Scientist: The target is avidin from Sinorhizobium, and the sequence may cover only one domain of it.
Target, numbered sequentially along the chain: MWRCGATMILLSVMGARMRIMGGVIAALMLVSSAEAQSISAGSTWVNDGGSELTIVSISNEGELTGTYVNKVTGFDCQNETMAVKGWLDGNLLSFTVRWKNANKDCASITSWTGYFAAGKIFTDWDLVYTAANTGLPTHLKESNVFRPK
Starting nanobody, numbered the same way: QVQLVESGGGLVQAGDSLTLSCAASGRTFSIIIMGWFRQHPGKEREFVASINFINRSTYYADSVKGRFTISRDDVKNMVYLQMNSLKPEDTAVYYCAALVRIRNADNAKNYDYWGQGTQVTVSS

Predicted starting complex, target first:
């Protein structure tokens, strides 16, 4: 029988007293903090650029709605709230922003496709716009990871 | 594969105006943002202004808002920094830089290509 003295640990090591089987002390379990939300209505997610995805609704058929606020400096529509539409299927998702609202029209569209794993949303995105110097549609593509806010 | 060359620096008096130019060459089709940064002696480069090549929006550091204007000439592949009402604290080496990925435009570490810099000195 092991005793955990009050002088030993500030944090409660799972407070469990363990009977040692075979002489092995249960190594101190690292307590996982409560994980932030899964992809659910009301959840908010932030990427490395500080941009925010808020999930507003998910229908029974997996249709996703929400809002997106770009926080990346130097790009149009920064700090503008944009409508999000997309799909959730288990851990898989997609969502799209048309960069236009009542205040601004940034003449571009971004779509993200990705998956939820390990408390994060891993995505690849594709931004399409018309290049001013050529008049031709142009794509930019990168990865984006969102974490709970 | 993008080369940037600044010009237009010099010595001026407080209250004067000055226009800096940045000529871009090479694979300029990849540029998403052109930025101006400046470096005071002994300090890190600090953001001054940027212009977005996608949506034509401009952004300014608070210290230069209302005094500086960034613009571009698509035909000449030129970006300009019009600096009005210059102050001694505007004295610095000014750099133009090009950003080819969607990253924060006010962070020098995100810029992929840099010019050599041009000195601006504002005497009182």
């Amino acid at each position: 029988m092991w005793r955990c003295g009050a002088t030993m640990i500030l944090l409660s090591v799972m407070g469990a007293r363990m009977r040692i089987m075979g002489g092995v002390i249960a190594a101190l379990m690292l307590v996982s903090s409560a994980e932030a939300q899964s992809i659910s209505a009301g959840s908010t997610w932030v990427n490395d650029g500080g941009s925010e995805l808020t999930i507003v609704s998910i229908s029974n058929e997996g249709e996703l709605t929400g809002t997106y606020v770009n926080k990346v400096t130097g790009f149009d529509c920064q700090n503008e709230t944009m409508a999000v539409k997309g799909w959730l299927d288990g851990n898989l998702l997609s969502f799209t922003v048309r960069w236009k609202n009542a205040n601004k029209d940034c003449a571009s569209i971004t779509s993200w496709t990705g998956y939820f794993a390990a408390g994060k949303i891993f995505t690849d995105w594709d931004l399409v716009y018309t290049a001013a110097n050529t008049g031709l549609p142009t794509h930019l593509k990168e990865s984006n990871v969102f974490r709970p806010k | 594969q993008v080369q940037l060359v600044e010009s237009g620096g010099g010595l001026v008096q407080a209250g004067d105006s000055l226009t800096l130019s940045c000529a871009a060459s090479g694979r300029t089709f990849s540029i998403i943002i052109m930025g101006w940064f400046r470096q005071h002696p002994g300090k890190e480069r600090e953001f001054v202004a940027s212009i977005n090549f996608i949506n034509r929006s401009t952004y300014y550091a608070d210290s230069v808002k209302g005094r500086f204007t960034i613009s571009r000439d698509d035909v000449k592949n030129m970006v300009y920094l019009q600096m009005n009402s210059l102050k001694p604290e505007d004295t610095a080496v000014y750099y133009c830089a090009a950003l080819v990925r969607i990253r924060n435009a006010d962070n020098a570490k995100n810029y992929d290509y840099w010019g050599q810099g041009t000195q601006v000195t504002v005497s009182s």
Every structure here is a computed model, and any talk of better or worse binding is a prediction, not a measurement. The first step is L99P/N104D, both in the third CDR. How does it fare?

Colleague: It ranks lower than the starting design in the predictions, so the start remains the incumbent. There, L99 only grazes avidin's F75, while the N104 side chain hydrogen-bonds to the backbone of avidin's T73. The model can't place the variant dependably, so its new contacts are unknown. The pair doesn't show which replacement does the harm.

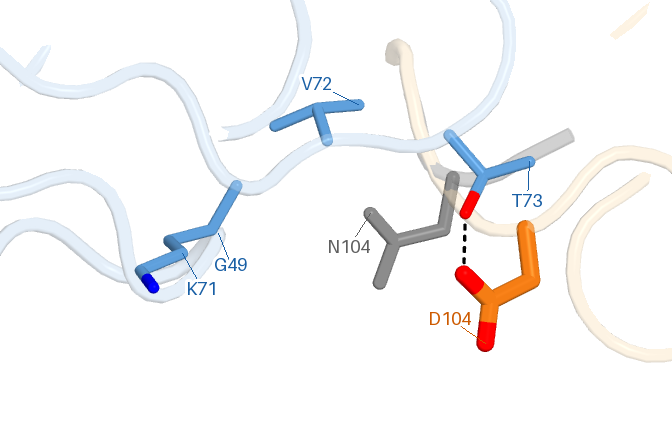
N104D near avidin's G49, K71, V72 and T73, with the old side chain gray, the new one orange and the target's residues blue. Here and below, any dashes link polar atoms that lie close in one sampled model; some don't hold up in repeat predictions, and the text doesn't count them.

Scientist: The next step moves to the second CDR, with R56T/S57D. What does the model say?

Colleague: It is less likely to bind, by the model, and the incumbent stands. Before the change, R56 lightly touches avidin's A132 and S57 packs against avidin's D76. No trustworthy pose comes back for the variant. One plausible reason is charge: S57D puts an acid where the incumbent meets an acid of the target. R56T could contribute too.

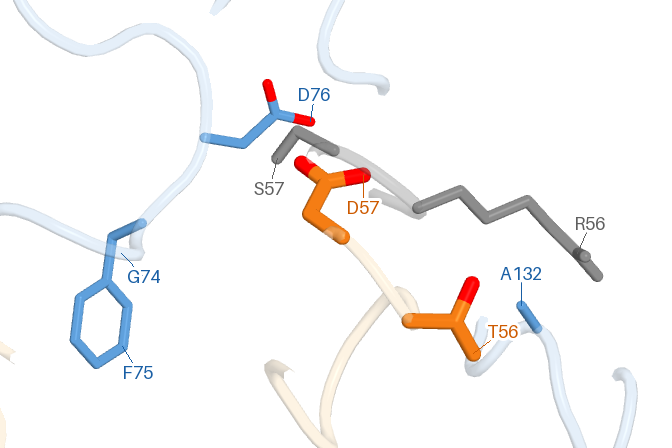
S57D and R56T near avidin's G74, F75, D76 and A132.

Scientist: Now a single replacement in the third CDR, I102V. Does the smaller side chain matter?

Colleague: A great deal: the modelled interaction gets far stronger, and I102V becomes the incumbent. I102 packs against avidin's F75, W125 and L140. V102 keeps F75 and W125, gives up L140, and adds V72 and E142, with its own backbone hydrogen-bonding to E142. Since nothing else changes, the credit is its own. Probably the slimmer hydrophobic side chain simply fits better here.

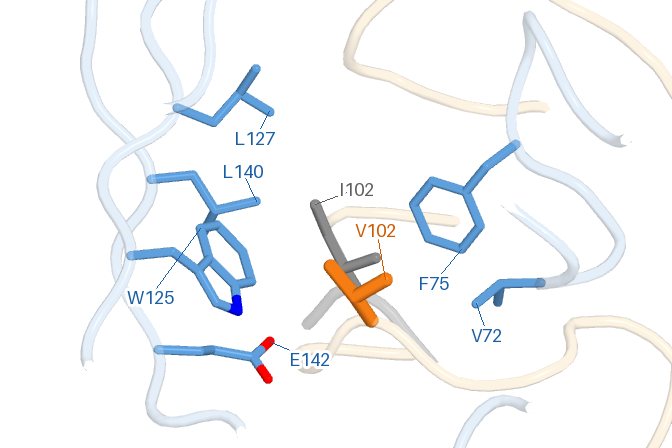
I102V near avidin's V72, F75, W125, L127, L140 and E142.

Scientist: From that design, the next step is F29D in the first CDR with F53Y in the second. What happens?

Colleague: The pair scores above the incumbent in the predictions and is carried forward. The contacts don't explain why. Position 29 has no steady contact with avidin before or after, and F53, which had none, becomes a Y53 that only brushes A132. Meanwhile I33 loses its packing on avidin's G74. Both replacements add polarity, but their separate effects are unknown.

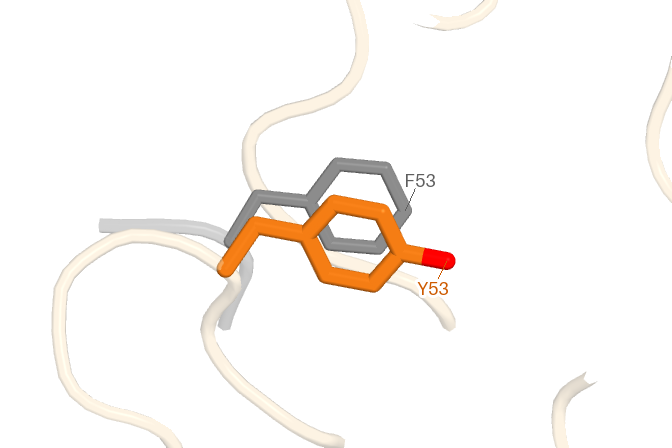
F53Y, with no target residue close enough to be drawn.

Scientist: I32L/S57D comes next, one replacement in the first CDR and one in the second. Where does it land?

Colleague: Below the incumbent, by the model, so neither replacement is kept. L32 still packs on avidin's F75 and L140, much as I32 did. S57 had only a light touch on D76, whereas D57 sets a negative charge close to that acid. Repulsion is the likelier culprit, though the pair doesn't prove it. I33 regains G74, and Y59 loses its packing on T73.

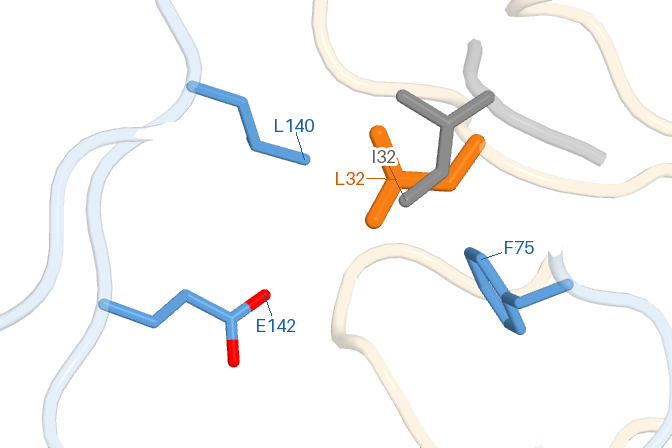
I32L near avidin's F75, L140 and E142.

Scientist: The next step also brings in acids, N55D in the second CDR and N104D in the third. N104D appeared earlier beside L99P. What about this pairing?

Colleague: It is more likely to bind, by the model, and both replacements join the incumbent. The N55 side chain hydrogen-bonds to avidin's D76; D55 bonds to that residue's backbone instead and packs against it. D104 keeps the bond to the backbone of T73 and adds packing there. Around them, S57 packs on D76 and Y59 gains F75, while I32 and L99 lose F75. Perhaps these small, polar side chains suit the loop's backbone, even beside D76. The credit is shared.

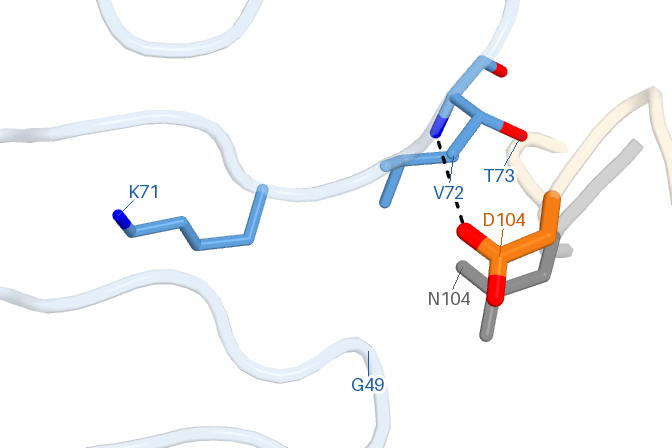
N104D near avidin's G49, K71, V72 and T73.

Scientist: R103I/D104Y stays in the third CDR. How does the model take it?

Colleague: Badly: it ranks far lower, and the incumbent keeps R103 and D104. R103 forms a salt bridge with avidin's E142, and D104 holds the backbone of T73. Isoleucine has no charge to offer E142, which probably accounts for part of the drop. D104Y, a much bulkier side chain, may add to it. The variant's own pose is too uncertain to read.

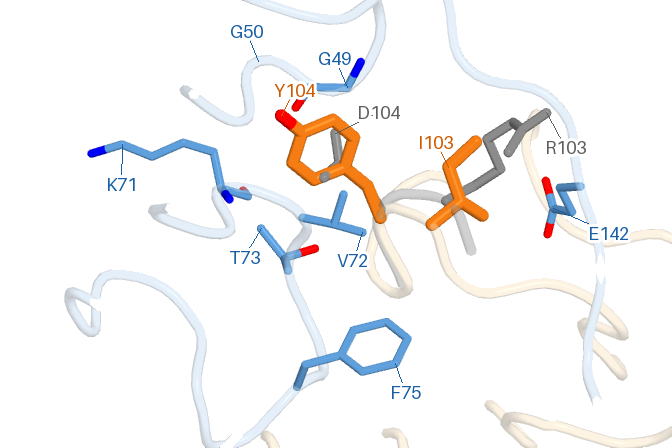
R103I and D104Y, laid onto the earlier design's pose, near avidin's G49, G50, K71, V72, T73, F75 and E142.

Scientist: I32W/V102E pairs a large aromatic in the first CDR with an acid in the third. What is the result?

Colleague: The modelled interaction gets far weaker, and the incumbent is unchanged. W32 does pack on F75 as well as L140, and E102 hydrogen-bonds to avidin's N70 while keeping V72 and the backbone bond to E142. But position 102 loses F75 and W125, and I33 and Y59 lose F75 too. I54 picks up L127 and L140, to no evident benefit. A charged side chain likely sits poorly against those aromatics, though I32W may share the blame.

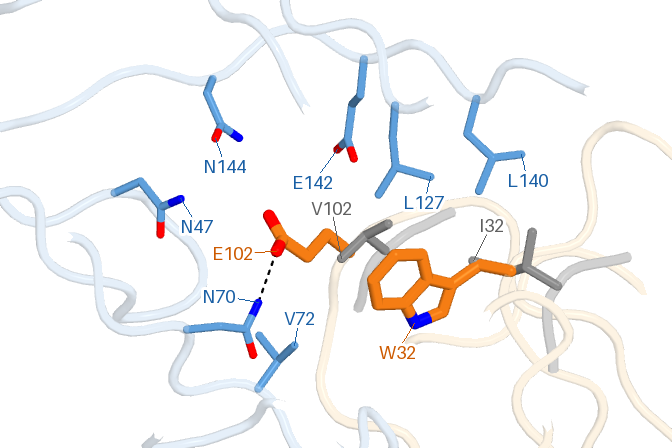
V102E and I32W near avidin's N47, N70, V72, L127, L140, E142 and N144.

Scientist: I32V/Y59F trims the first CDR and removes a hydroxyl from the second. Which way does that go?

Colleague: Up: the predictions place it above the incumbent, and both replacements are carried forward. F59 still packs on avidin's G74 and F75, but Y59's hydrogen bonds to the backbone of F75 and D76 are gone. V32 merely grazes F75, Y129 and L140. The one clear gain is a hydrogen bond from T28's backbone to N133. These contacts don't fully explain the improvement; at least the aromatic ring at 59 is retained.

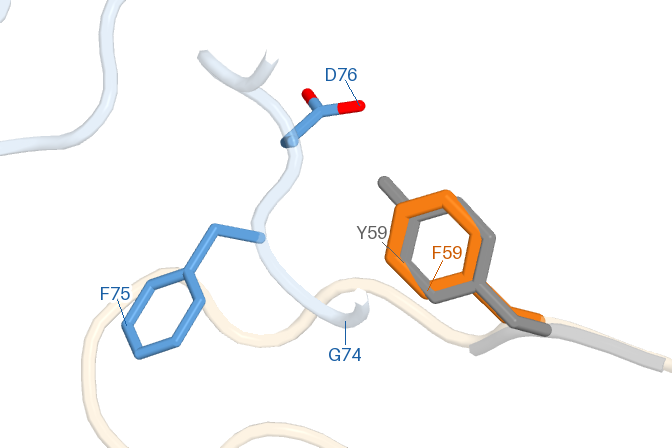
Y59F near avidin's G74, F75 and D76.

Scientist: The next step is I54T/F59Y, both in the second CDR, with the second undoing a recent replacement. What does it do?

Colleague: It is expected to hurt badly, so I54 and F59 stay. In the incumbent, I54 packs on avidin's F75 and Y129, and F59 on G74 and F75. The variant has no reliable pose. Threonine is more polar than isoleucine, a likely handicap beside two aromatics, but F59Y changes at the same time.

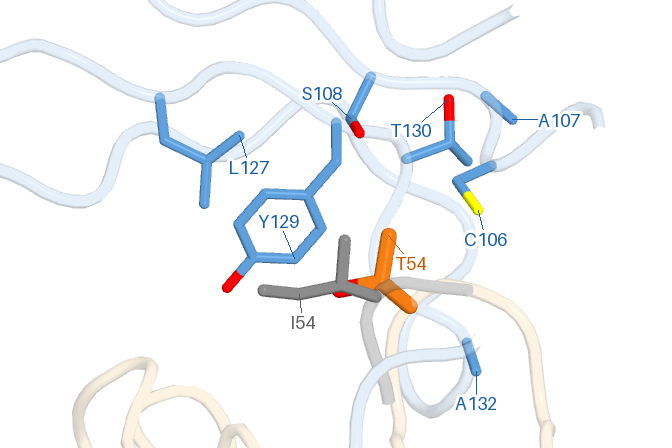
I54T, laid onto the earlier design's pose, near avidin's C106, A107, S108, L127, Y129, T130 and A132.

Scientist: N52H/Y53Q alters two neighbors in the second CDR. How does it compare?

Colleague: It scores far below the incumbent, by the model, and is dropped. N52's side chain hydrogen-bonds to the backbone of G74 and the residue packs on F75. Y53 pairs backbone to backbone with avidin's A132 and packs on N133. None of this can be confirmed in the variant, whose placement is unclear. Histidine is bulkier than asparagine, and glutamine lacks tyrosine's ring; either could matter.

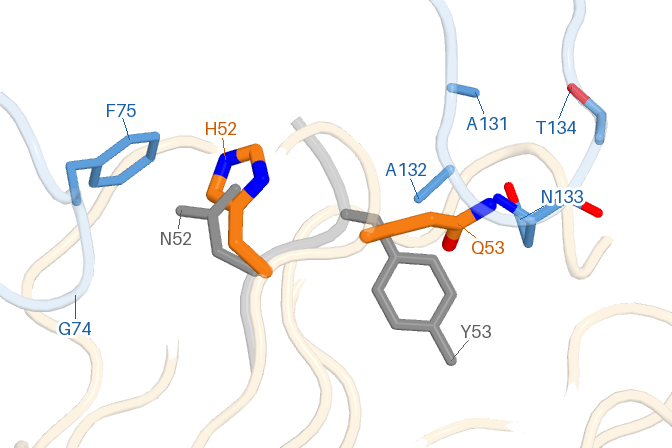
Y53Q and N52H, laid onto the earlier design's pose, near avidin's G74, F75, A131, A132, N133 and T134.

Scientist: What about V32K/I33V in the first CDR?

Colleague: The model makes it much less likely to bind, and the incumbent holds. V32 lies lightly against F75, Y129 and L140, while I33 packs on G74 and F75. A positive charge at 32 would face a largely hydrophobic patch, a reasonable suspect. I33V also trims a packing side chain, and with no settled pose the two effects can't be separated.

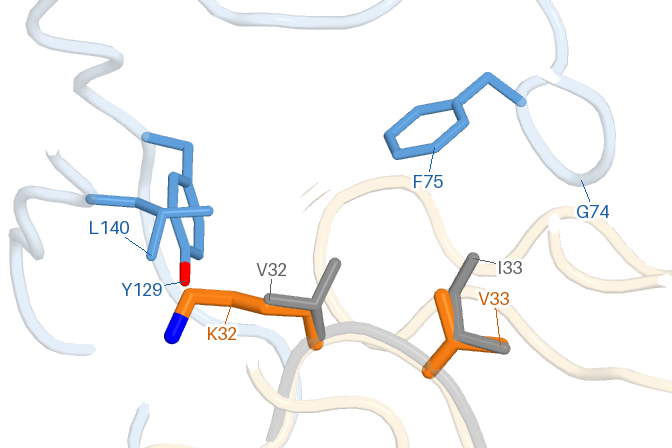
V32K and I33V, laid onto the earlier design's pose, near avidin's G74, F75, Y129 and L140.

Scientist: I54S/V102Y touches two hydrophobic positions, one in the second CDR and one in the third. What is the outcome?

Colleague: A large predicted loss, with nothing carried forward. I54 covers F75 and Y129; V102 packs on V72, F75 and W125, and its backbone bonds to E142. Serine is small and polar, and tyrosine is far bulkier than valine, so both may fit poorly. The model offers no firm pose to check that against.

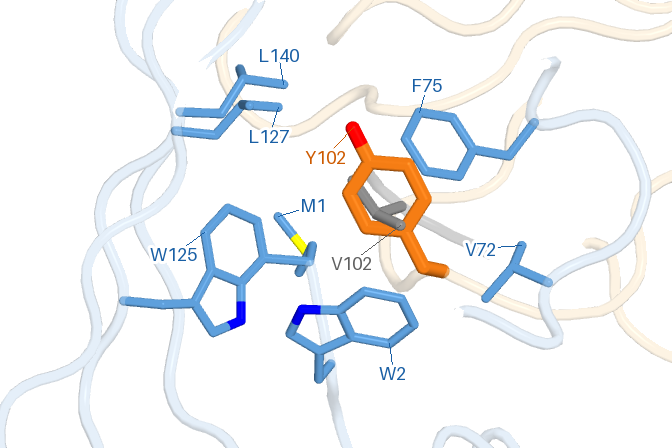
V102Y near avidin's M1, W2, V72, F75, W125, L127 and L140.

Scientist: Y53F/F59P returns to the second CDR. Where does it rank?

Colleague: Far lower than the incumbent in the predictions, so Y53 and F59 remain. Here the whole pose shifts. F53 only skims avidin's Y129, losing the A132 pairing and the N133 packing, and P59 just grazes G74. T28 and R56 also lose their contacts with N133 and A132. Proline has no aromatic ring to lay against F75, which may be part of the trouble.

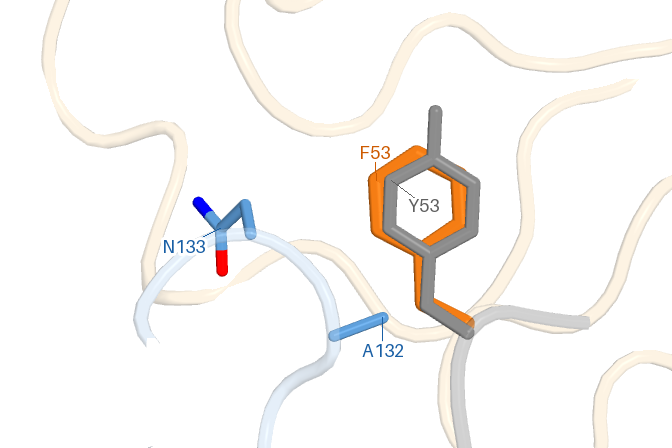
Y53F near avidin's A132 and N133.

Scientist: I54V/D104K makes a small trim in the second CDR and a charge reversal in the third. And the result?

Colleague: The modelled interaction is much weaker, and the incumbent survives. I54 packs on F75 and Y129, and D104 hydrogen-bonds to the backbone of T73 and packs there. Lysine swaps a short acid for a longer, positively charged side chain, which is the bigger chemical change. Still, I54V isn't cleared, and the variant's contacts can't be trusted.

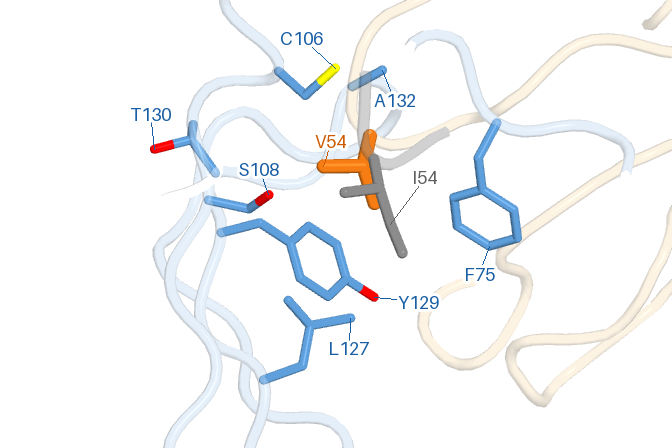
I54V, laid onto the earlier design's pose, near avidin's F75, C106, S108, L127, Y129, T130 and A132.

Scientist: The next step is D55G/F59Y in the second CDR. What changes?

Colleague: Predicted binding drops sharply, and neither replacement is kept. D55 bonds to the backbone of D76 and packs on D76 and C106; G55 merely grazes D76 and A132. Y59 keeps G74 but loses F75. V32 gains F75 and S57 a hydrogen bond to D76, yet N52, R56 and D104 each lose packing. Glycine has no side chain to replace D55's contacts, a likely cost.

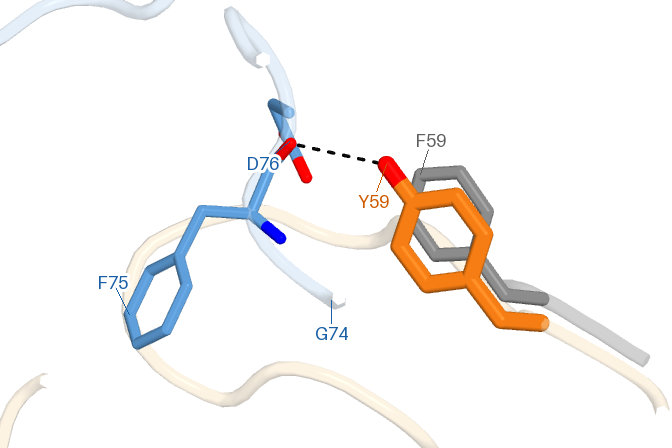
F59Y near avidin's G74, F75 and D76.

Scientist: D55N/F59Y restores both earlier residues at those positions. Does the model mind?

Colleague: Very much: it ranks far below the incumbent, which keeps D55 and F59. N55 still hydrogen-bonds to D76, but no longer to its backbone, and leaves C106. Y59 packs on T73 and G74 rather than F75. V32 gains F75 and L140, while T28 loses N133 and I33 loses G74. Losing the acid's hold on that backbone may matter, but F59Y is again in the mix.

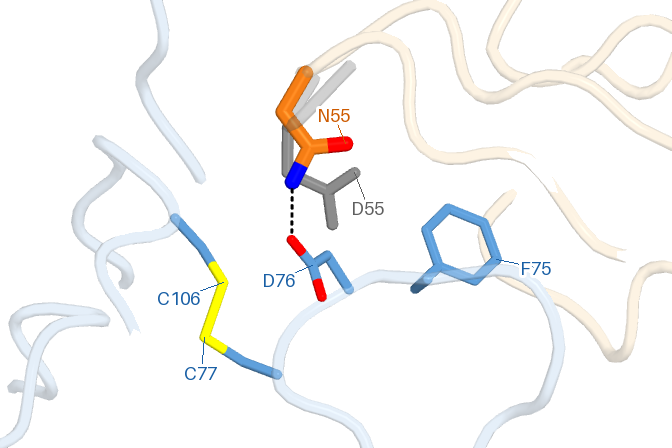
D55N near avidin's F75, D76, C77 and C106.

Scientist: And Y53F/D55G, again in the second CDR?

Colleague: It is expected to hurt badly too, leaving the incumbent in place. F53 keeps the backbone pairing with A132 but loses the packing on N133. G55 barely reaches D76, and F59 loses F75. New contacts from V32 to F75 and from S57 to D76 don't make up for it. The missing D55 side chain is again a plausible cause, with Y53F a possible partner in it.

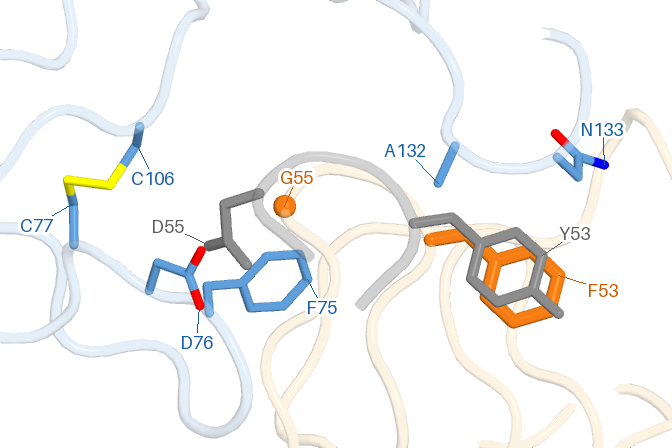
Y53F and D55G near avidin's F75, D76, C77, C106, A132 and N133.

Scientist: So which design comes out on top?

Colleague: The one set by I32V/Y59F, which also carries I102V, F29D/F53Y and N55D/N104D. The model ranks it far above the start, with a confident interface.
Best design: QVQLVESGGGLVQAGDSLTLSCAASGRTDSIVIMGWFRQHPGKEREFVASINYIDRSTFYADSVKGRFTISRDDVKNMVYLQMNSLKPEDTAVYYCAALVRVRDADNAKNYDYWGQGTQVTVSS

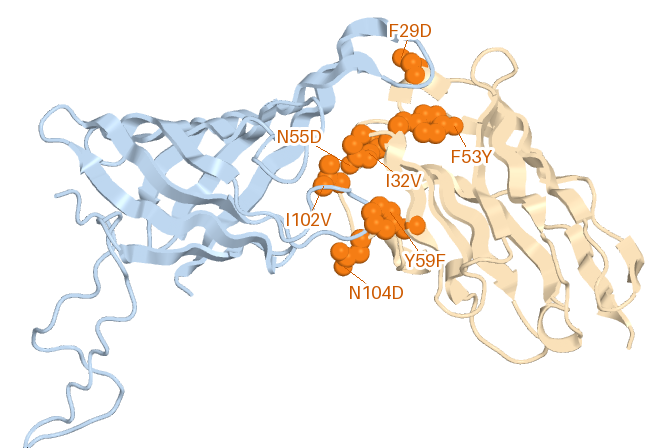
The whole final complex, with avidin pale blue, the nanobody pale orange and the side chains that differ from the start as orange spheres.

Scientist: What, then, does this target want from a binder?

Colleague: The predictions favor a binder that wraps avidin's T73–D76 loop and reaches the strand residues W125, Y129 and E142. Position 102 has the clearest lesson: a compact hydrophobic, with valine well ahead of isoleucine. Glutamate and tyrosine there both appear in steps that fall far behind, though never alone.

At 54, keep isoleucine against F75 and Y129; threonine, serine and even valine all sit in losing pairs. At 59, an aromatic facing G74 and F75 is favored, with phenylalanine the safer choice over tyrosine. At 32, a small hydrophobic does well, while leucine, tryptophan and lysine all come in losing pairs.

For polar contacts, aspartate at 55 and 104 suits the backbones of D76 and T73, and N52 serves G74. R103 offers E142 a matching charge. Y53 is worth keeping beside A132 and N133.

Avoid an acid at 57, close to D76: both steps that try it rank lower. That warning is local, since D55 does well next door. Most of these replacements were paired, so apart from I102V, treat each as a lead to test singly.